The surface this antibody covers is a run of beta strands bordered by loops, with charged and polar side chains set among valines and several glycines. It belongs to a bacterial TOBE domain-containing protein, and the binder is an antibody Fv, the paired variable domains of a heavy and a light chain.

The target sequence: MGTSDTFVATFIGSPEINMYRGMLVRKDGLPHFQGAGFSLNLGRLQIDLKEGEVEVGIRPEDIGTGQAEALDLRAEVEMISYVGSEKYIHARLGGEALTFCAPKDTALQPGNVVHLAIDPGRVHIFHKGRRI

The starting design: VH: DVQLQESGPSLVKPSQTLSLTCSVTGDSITSNEWSWIRKFPGNRLEYMGYVIQEGKAYYNPSLKSRISITRDTSKNQYYLDLNSVTTEDTATYYCANGLNRYWGQGTLVTVSA VL: DIVLTQSPATLSVTPGNSVSLSCRASQSVGRSLHWYQQKSHESPRLLIKYASTLLSGIPSRFSGSGSGTDFTLSINSVETEDFGMYFCQQIFTRLDTFGGGTKLEIK

Co-folded model of the target and the binder:
């Protein structure tokens, strides 16, 4: 039945949200996401996050380059693509795949390493498939 | 093809500043991270520090009062300055990119009176 | 401070035999561990990234395994060009560190 499903085809034009499984833990009273390839200090979130298995989602447009506070978010560029007028960088972060949006004049090429900047307030947290 | 080449003095006197240059081809100095690593006699490697694509440098705490890593984007080069050297700074110095996939050939620097 | 302890310091092997080199981290580094080979008079060469991903152009007799604190580099059927120094490196923290190295030499 996939041949007649043109509605599905309309979603092929943009990279998907980055999704990572890991553990939500507390360190010094602050919530942290611990994944296989990286961890995030989520202490700026003002909600009581229950520890345990979670998924975190980060949209490509919510990832920037720059100094990573308290974390070594160093990504290795593997490929560059364009979707419409947007430039996307396909990279590896701690061995995990990651896609982020970059300005058109960004001079990145495969093999380059960049520091990423992620605002914890832009991170989507899911517990058992439900956003929290 | 990324290539890195170290250049600078092979002999430096104690208390002087060791200054090295890394010339980069095949990649833009502003598009990547760039590091300095040294190998002591006896085969111990020490990561000295790196500069990120925005220009900020991060240093090994053991060197932080003596080290500076800077760059010149117009020449596609980056630099190591290590102040107040002693004979214990005798080593082969390497420049390397990113997560150290490409390395220069290395340059031996001897600190001796 | 993450300390990487490599063992053994020296490993003597007859070509054709297989070996395993150990790297142990003082605290977990996840899978953020690289392996390098350095032959005499050459710069280090990255063999394996992220514990187990073999770089393009590295012979398939090399493999890596482990996560957390215990890591192994394996060489199946050692060849004469494999002799030299092997280093592990953690890239988990902002400041990378190296292990002390293992010298692989002909028996």
């Amino acid at each position: 039945m996939g041949t007649s499903d043109t509605f599905v085809a309309t979603f092929i034009g943009s990279p998907e949200i980055n999704m990572y499984r890991g553990m939500l833990v507390r360190k010094d009273g602050l919530p942290h996401f611990q994944g296989a390839g990286f961890s995030l200090n989520l202490g700026r979130l003002q909600i009581d996050l229950k520890e345990g298995e979670v998924e975190v989602g980060i949209r490509p447009e919510d990832i920037g380059t720059g100094q990573a506070e308290a974390l070594d978010l160093r990504a290795e560029v593997e490929m560059i693509s364009y979707v419409g007028s947007e430039k996307y960088i396909h990279a590896r972060l701690g061995g995990e795949a990651l896609t982020f949006c970059a300005p058109k004049d960004t001079a990145l090429q495969p093999g380059n390493v960049v520091h990423l900047a992620i605002d914890p307030g832009r991170v989507h947290i899911f517990h058992k498939g439900r956003r929290i | 093809d990324v290539q890195l080449q170290e250049s600078g003095p092979s002999l430096v006197k104690p208390s002087q500043t060791l200054s090295l240059t890394c010339s980069v081809t095949g990649d833009s100095i502003t598009s990547n991270e760039w590091s300095w690593i040294r190998k002591f006699p006896g085969n111990r490697l020490e990561y000295m520090g790196y500069v990120i694509q925005e220009g900020k440098a991060y240093y090994n705490p053991s060197l932080k009062s003596r080290i500076s890593i800077t760059r010149d984007t117009s020449k596609n080069q980056y630099y190591l300055d290590l102040n107040s050297v002693t004979t214990e700074d005798t080593a082969t110095y390497y420049c390397a990119n990113g997560l150290n996939r490409y390395w220069g050939q290395g340059t031996l620097v001897t600190v001796s009176a | 401070d993450i300390v990487l302890t490599q063992s053994p310091a020296t490993l003597s092997v007859t070509p054709g035999n297989s070996v395993s080199l150990s790297c142990r981290a003082s605290q977990s580094v996840g899978r953020s561990l690289h392996w390098y080979q350095q032959k005499s008079h050459e710069s280090p060469r990255l063999l394996i990234k992220y514990a187990s991903t073999l770089l393009s152009g590295i012979p398939s007799r090399f493999s890596g395994s482990g996560s957390g604190t215990d890591f192994t580099l394996s060489i199946n059927s050692v060849e004469t060009e494999d002799f030299g120094m092997y280093f592990c490196q953690q890239i988990f923290t902002r400041l990378d560190t190296f292990g002390g190295g293992t010298k692989l030499e002909i028996k």

Residues are numbered sequentially along each chain, not by a standard antibody scheme. Every structure and binding effect here is a computed prediction and may be mistaken.

At the start, the heavy chain lies along the target strand from Asn112 to His115 and reaches the loop around Gln67. The light chain covers the target's Gly94 and Gly95 and forms salt bridges with its Asp72, Arg74 and Glu76. Each round makes a pair of edits to the working design, the best one so far, and is compared with it.

Round 1 makes heavy-chain Ser31Asp and light-chain Ser32Glu. The heavy-chain serine, in CDR-H1, hydrogen-bonds to the backbone of target Ala107, while the light-chain serine, in CDR-L1, only grazes target Gly37 and Gly94. The variant ranks far worse, and no reliable placement on the target emerges. Both edits add negative charge, which may be costly to bury near backbone carbonyls.

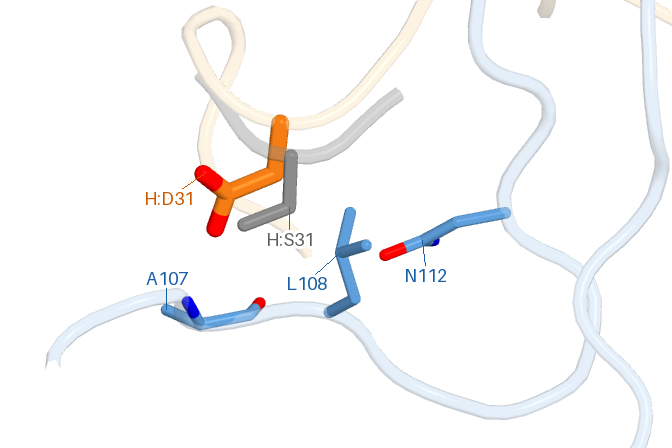
Heavy-chain Ser31Asp beside target Ala107, Leu108 and Asn112, with the old side chain in gray, the new one in orange and the target's residues in blue. Throughout, dashed lines are the polar contacts of just the one model drawn; the discussion ignores those that don't recur across predictions.

Round 2 pairs heavy-chain Asp27His with light-chain Asp96Glu. Asp27, in CDR-H1, hydrogen-bonds to target Asn112, and Asp96, in CDR-L3, forms a salt bridge with target Arg74. The pair is computed to be unfavorable and leaves the binding position uncertain. Glutamate keeps the charge but is one carbon longer, so it could overshoot the arginine, though the histidine may equally be responsible.

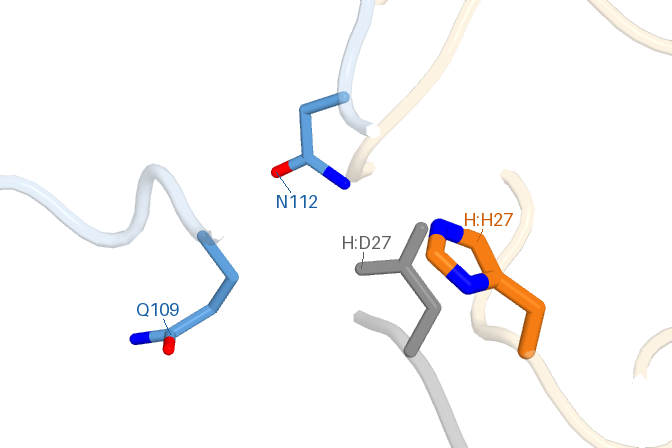
Heavy-chain Asp27His near target Gln109 and Asn112.

Round 3 edits only the heavy chain, with Tyr58Lys in CDR-H2 and Gly98Asp in CDR-H3. The tyrosine brushes target Gln67, and the glycine lies just within reach of target Arg74 and Val113. This design ranks far worse, with no dependable model of the complex. An aspartate near an arginine sounds attractive, but there may be no room for a side chain where the glycine sits, and the tyrosine's ring is lost too.

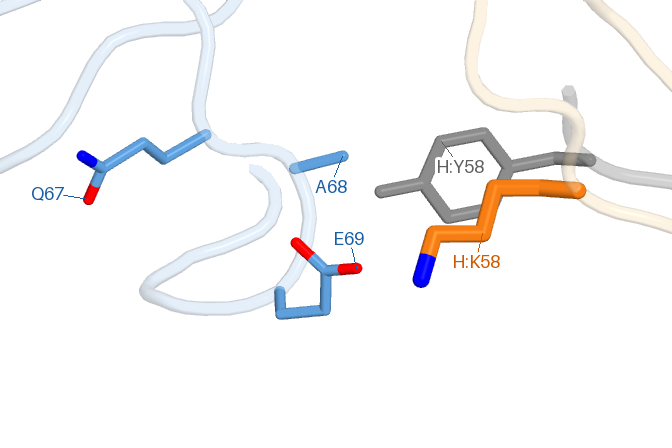
Heavy-chain Tyr58Lys near target Gln67, Ala68 and Glu69.

In round 4, heavy-chain Tyr58His comes with light-chain Ser32Tyr. The old residues make only faint contact, the tyrosine with target Gln67 and the serine with target Gly37 and Gly94. The result is computed to be strongly unfavorable, and the antibody finds no clear position. Both larger replacements for light-chain Ser32 have now fared badly, which may point to a tight space, although neither appears alone.

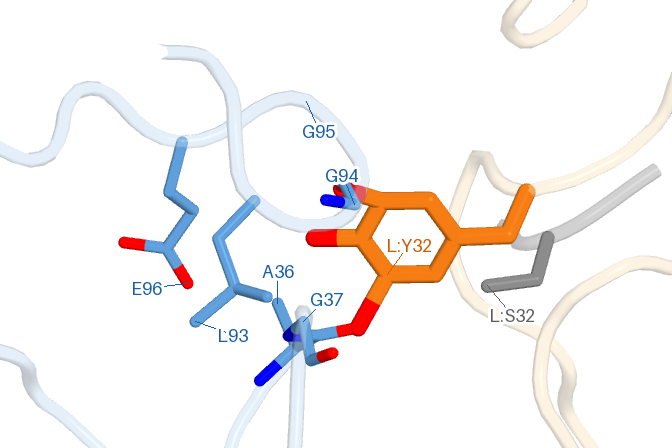
Light-chain Ser32Tyr among target Ala36, Gly37 and the stretch from Leu93 to Glu96.

Round 5 brings heavy-chain Asp27Tyr and light-chain Arg31Trp. The aspartate hydrogen-bonds to target Asn112, and the arginine, in CDR-L1, skims target Ala36. Together the edits rank worse. Tyr27 keeps a hydrogen bond to Asn112, Trp31 rests against Ala36, and light-chain Arg94 gains a hydrogen bond to the backbone of target Glu69. These contacts do not explain the decline, though losing a positive charge near target Glu96 might contribute.

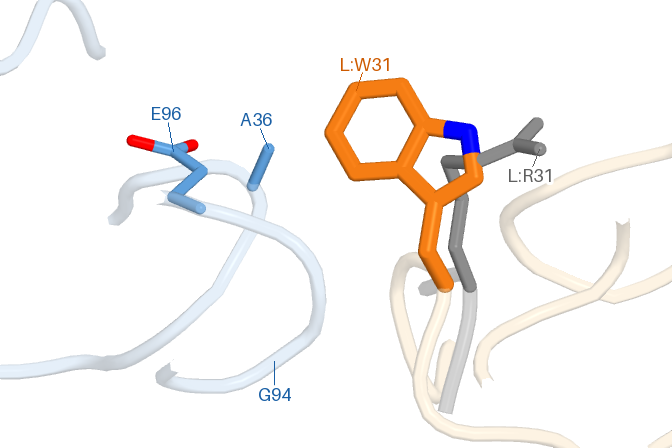
Light-chain Arg31Trp with target Ala36, Gly94 and Glu96.

Round 6 combines heavy-chain Asn32Phe and Lys56Gln. Asn32, in CDR-H1, sits against target Asn112 and hydrogen-bonds to the backbone of target Val113. Lys56, in CDR-H2, lies along target Gln67 and hydrogen-bonds to it. The combination ranks far worse and yields no trustworthy arrangement. A phenylalanine side chain cannot hydrogen-bond to the strand's backbone, and glutamine drops a positive charge near an acidic loop, so either edit could matter.

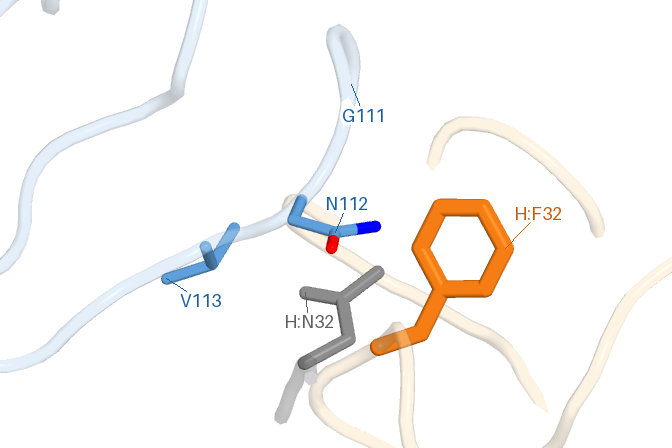
Heavy-chain Asn32Phe beside target Gly111, Asn112 and Val113.

Round 7 changes CDR-H2 with heavy-chain Ile52Ser and Glu54Leu. The isoleucine leans on target His115. The glutamate hydrogen-bonds to target Thr65 and to the backbone of target Gly66, against which it also rests. The edits are computed to be unfavorable, and the antibody docks differently. Ser52 has no consistent partner, while Leu54 lands on target Gly37 and Gly94, previously light-chain territory. Removing both a nonpolar contact and a polar anchor plausibly frees this loop from its site.

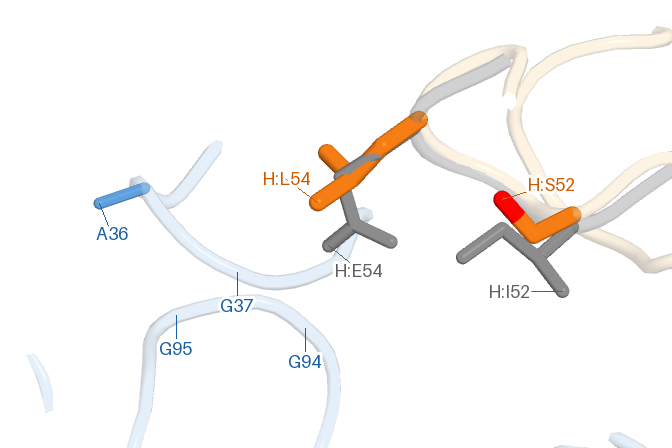
Heavy-chain Glu54Leu and Ile52Ser with target Ala36, Gly37, Gly94 and Gly95, the old binder laid onto the new pose.

Round 8 works on the same loop through heavy-chain Gln53Ala and Glu54Ile. Gln53 lies against target Val114 and hydrogen-bonds to the backbone of target His115, and Glu54 has its bonds to target Thr65 and Gly66. The variant ranks far worse, and its placement is unresolved. Neither new side chain can form hydrogen bonds, which probably leaves CDR-H2 with less to hold it on the target.

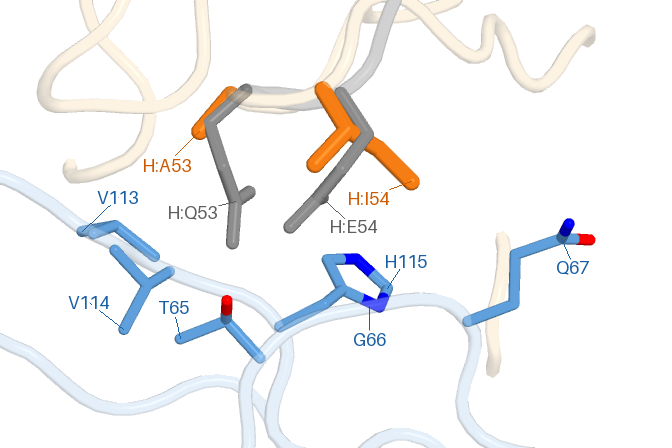
Heavy-chain Glu54Ile and Gln53Ala, laid onto the earlier design's pose, with target Thr65 to Gln67 and Val113 to His115.

Round 9 makes heavy-chain Ser31Thr and light-chain Thr93Tyr. The serine hydrogen-bonds to the backbone of target Ala107, and the threonine, in CDR-L3, only just reaches target Asp72. This pair ranks better, and both edits enter the working design. Heavy-chain Thr31 nestles against Ala107 and hydrogen-bonds to target Asn112. Light-chain Tyr93 hydrogen-bonds to target Gln34, and neighboring Phe92 settles onto target Gly37. Threonine adds a methyl group while staying neutral, unlike the earlier aspartate, and tyrosine carries a hydroxyl to a more distant partner. Either or both could account for the gain.

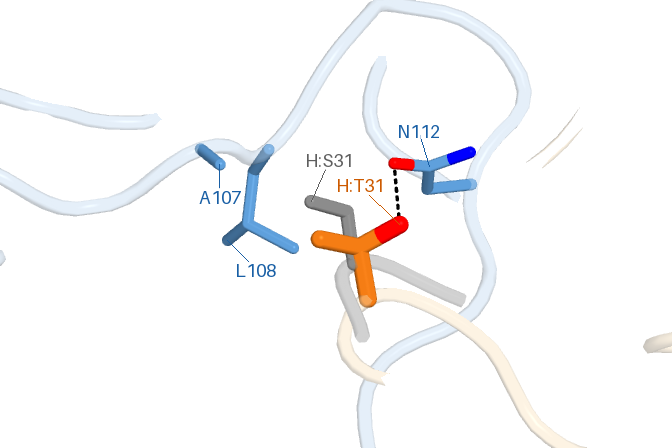
Heavy-chain Ser31Thr beside target Ala107, Leu108 and Asn112.

Round 10 tries light-chain Gly30Tyr and Phe92Asn. Gly30, in CDR-L1, has a glancing contact with target Ala36, while Phe92 covers target Gly37 and Phe38. The outcome is computed to be strongly unfavorable. Tyr30 spreads across the target from Ala36 to Ser39, but Asn92 makes only light contact with target Gly37, Phe38 and Asp72, and light-chain Arg31 loses a backbone hydrogen bond with Ala36. Elsewhere, heavy-chain Arg101 gains a salt bridge with target Glu76 and light-chain Tyr50 meets target Arg92. These additions apparently cannot make up for the lost ring and backbone pairing.

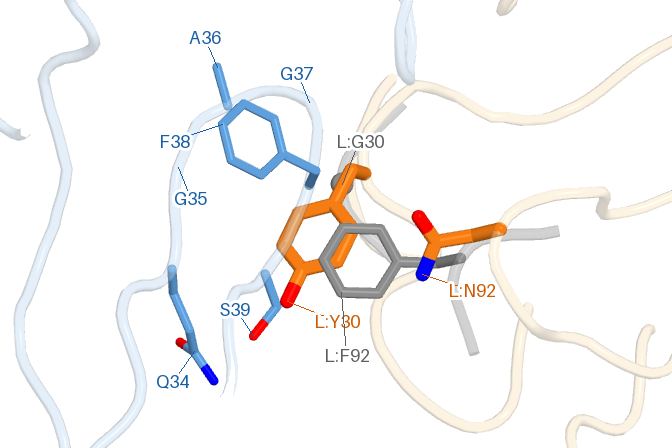
Light-chain Gly30Tyr and Phe92Asn along the target from Gln34 to Ser39.

In round 11 the edits are heavy-chain Tyr58Phe and light-chain Tyr50Ala. Tyr58 brushes target Gln67 and Ala68, and Tyr50, in CDR-L2, lies over target Gly94 and Gly95. The design ranks far worse. Phe58 rests on Gln67, but Ala50 scarcely reaches the glycines. On the heavy chain, Tyr50 gains a hydrogen bond to target His115, Gln53 shifts its bond from the backbone of His115 to that of Val113, and Glu54 draws back from target Gly66. Glycines expose flat backbone that suits an aromatic ring, so uncovering them is a plausible cost, as is losing the hydroxyl of Tyr58.

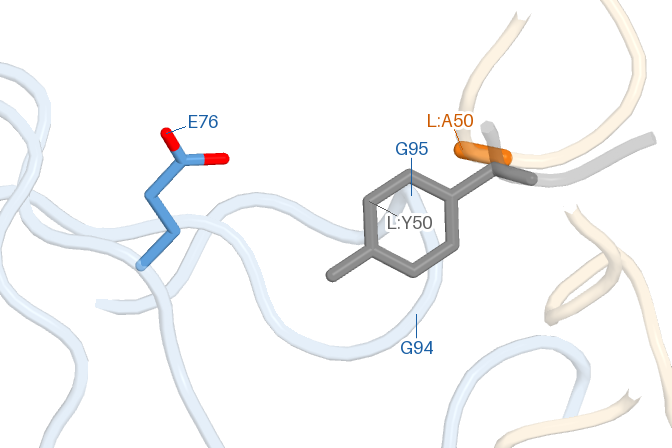
Light-chain Tyr50Ala near target Glu76, Gly94 and Gly95.

Round 12 pairs light-chain Arg31Ile with Tyr50Leu. The arginine shares a backbone-to-backbone hydrogen bond with target Ala36, and the tyrosine covers target Gly94 and Gly95. Compared with the working design, this ranks worse. Both new side chains touch Gly94, but the Gly95 contact and the Ala36 bond disappear, as does the bond from heavy-chain Gln53 to the backbone of target His115. Branched aliphatic groups may cover this turn less well than a flat ring.

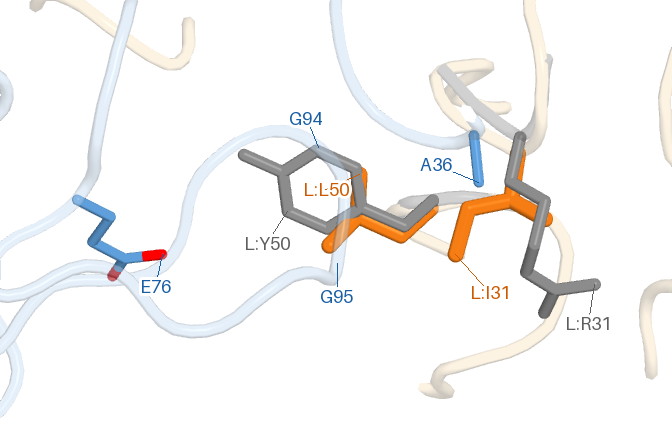
Light-chain Tyr50Leu and Arg31Ile with target Ala36, Glu76, Gly94 and Gly95.

Round 13 makes heavy-chain Glu33Met and light-chain Ser52Thr. Glu33, in CDR-H1, lies against target Arg74, forms a salt bridge with it and hydrogen-bonds to target His115. Ser52, in CDR-L2, has no consistent contact with the target. The pair is computed to be favorable, and both edits are carried forward. Met33 fits against target Arg74, Val113, Val114 and His115, while Thr52 also stays clear of the target. Heavy-chain Tyr58 gains a hydrogen bond to the backbone of target Ala68, and heavy-chain Tyr50, Gln53 and Glu54 rearrange as in round 11, so those shifts alone do not decide the outcome. A flexible, nonpolar side chain may suit this patch better than a charge that must shed its water, although the methionine is never tested alone.

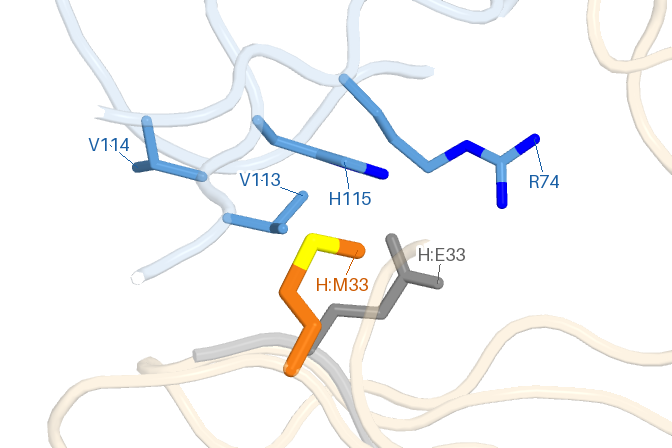
Heavy-chain Glu33Met against target Arg74, Val113, Val114 and His115.

Round 14 combines heavy-chain Glu54Leu and light-chain Arg94Asn. Glu54 now only grazes target Gly66, while Arg94, in CDR-L3, lies against target Asp72 and hydrogen-bonds to the backbone of target Glu69. The variant ranks far worse, and the complex cannot be modelled with confidence. Short, neutral asparagine is probably a poor substitute for arginine on this acidic loop, but every variant with a nonpolar residue at heavy-chain position 54 has also lost ground.

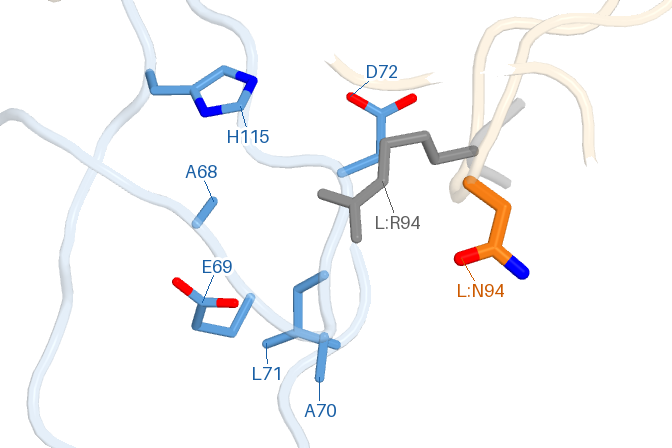
Light-chain Arg94Asn, laid onto the earlier design's pose, with the target from Ala68 to Asp72 and its His115.

Round 15 tests light-chain Gly30Phe and Tyr50Lys. The glycine skims target Ala36, and the tyrosine rests on target Arg92, Gly94 and Gly95. These edits are computed to be strongly unfavorable, with no settled binding position. Lysine removes the ring and brings a positive charge near Arg92, while phenylalanine may crowd the loop at Ala36.

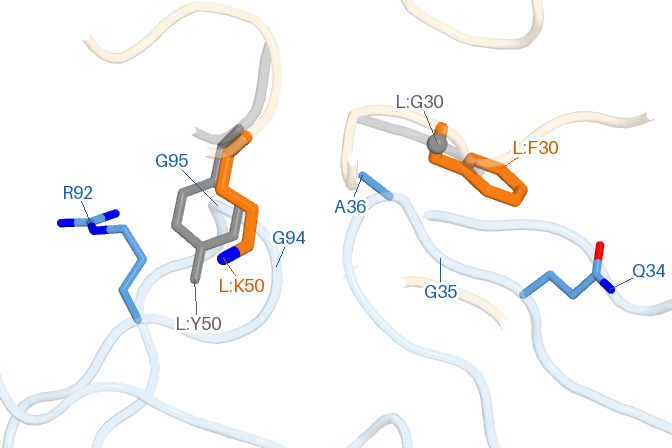
Light-chain Tyr50Lys and Gly30Phe with target Gln34 to Ala36, Arg92, Gly94 and Gly95.

The best design overall comes from round 13 and carries heavy-chain Ser31Thr and Glu33Met with light-chain Ser52Thr and Thr93Tyr. It ranks far better than the start, and its predicted interface is moderately confident.

The final design: VH: DVQLQESGPSLVKPSQTLSLTCSVTGDSITTNMWSWIRKFPGNRLEYMGYVIQEGKAYYNPSLKSRISITRDTSKNQYYLDLNSVTTEDTATYYCANGLNRYWGQGTLVTVSA VL: DIVLTQSPATLSVTPGNSVSLSCRASQSVGRSLHWYQQKSHESPRLLIKYATTLLSGIPSRFSGSGSGTDFTLSINSVETEDFGMYFCQQIFYRLDTFGGGTKLEIK

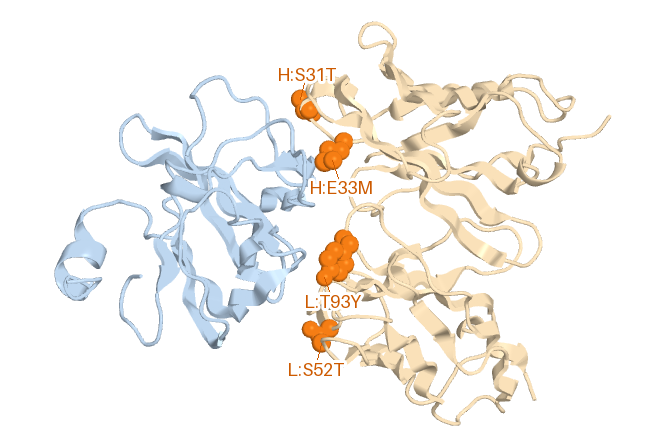
The whole final complex, with the target in pale blue, the binder in pale orange and the side chains that differ from the start as orange spheres.

What this target wants has to be inferred from paired edits. On the heavy chain, the predictions favor a flexible nonpolar residue at position 33, where the target's Arg74 meets its Val113 to His115 strand, with Ile52 and Tyr50 also against His115. Around these they favor neutral polar side chains: Thr31 by target Ala107, Asn32 and Gln53 bonding to the backbone of target Val113, and Tyr58 bonding to that of target Ala68.

On the light chain, they favor aromatic rings over the target's glycine-containing loops, with Tyr50 on Gly94 and Gly95, Phe92 on Gly37 to Ser39, and Tyr93 reaching out to Lys27 and Gln34. Complementary charges complete the modelled interface. Light-chain Arg31, Lys49 and Asp96 pair with target Glu96, Glu76 and Arg74 respectively, although Asp96 also sits near the like charge of target Asp72. Heavy-chain Lys56 pairs with target Glu69, and light-chain Arg94 holds the same acidic loop.

The predictions argue against removing the rings at light-chain positions 50 and 92, adding bulk at light-chain positions 30 and 32, putting acids at heavy-chain positions 31 and 98, or replacing the polar side chains of CDR-H2 with nonpolar ones.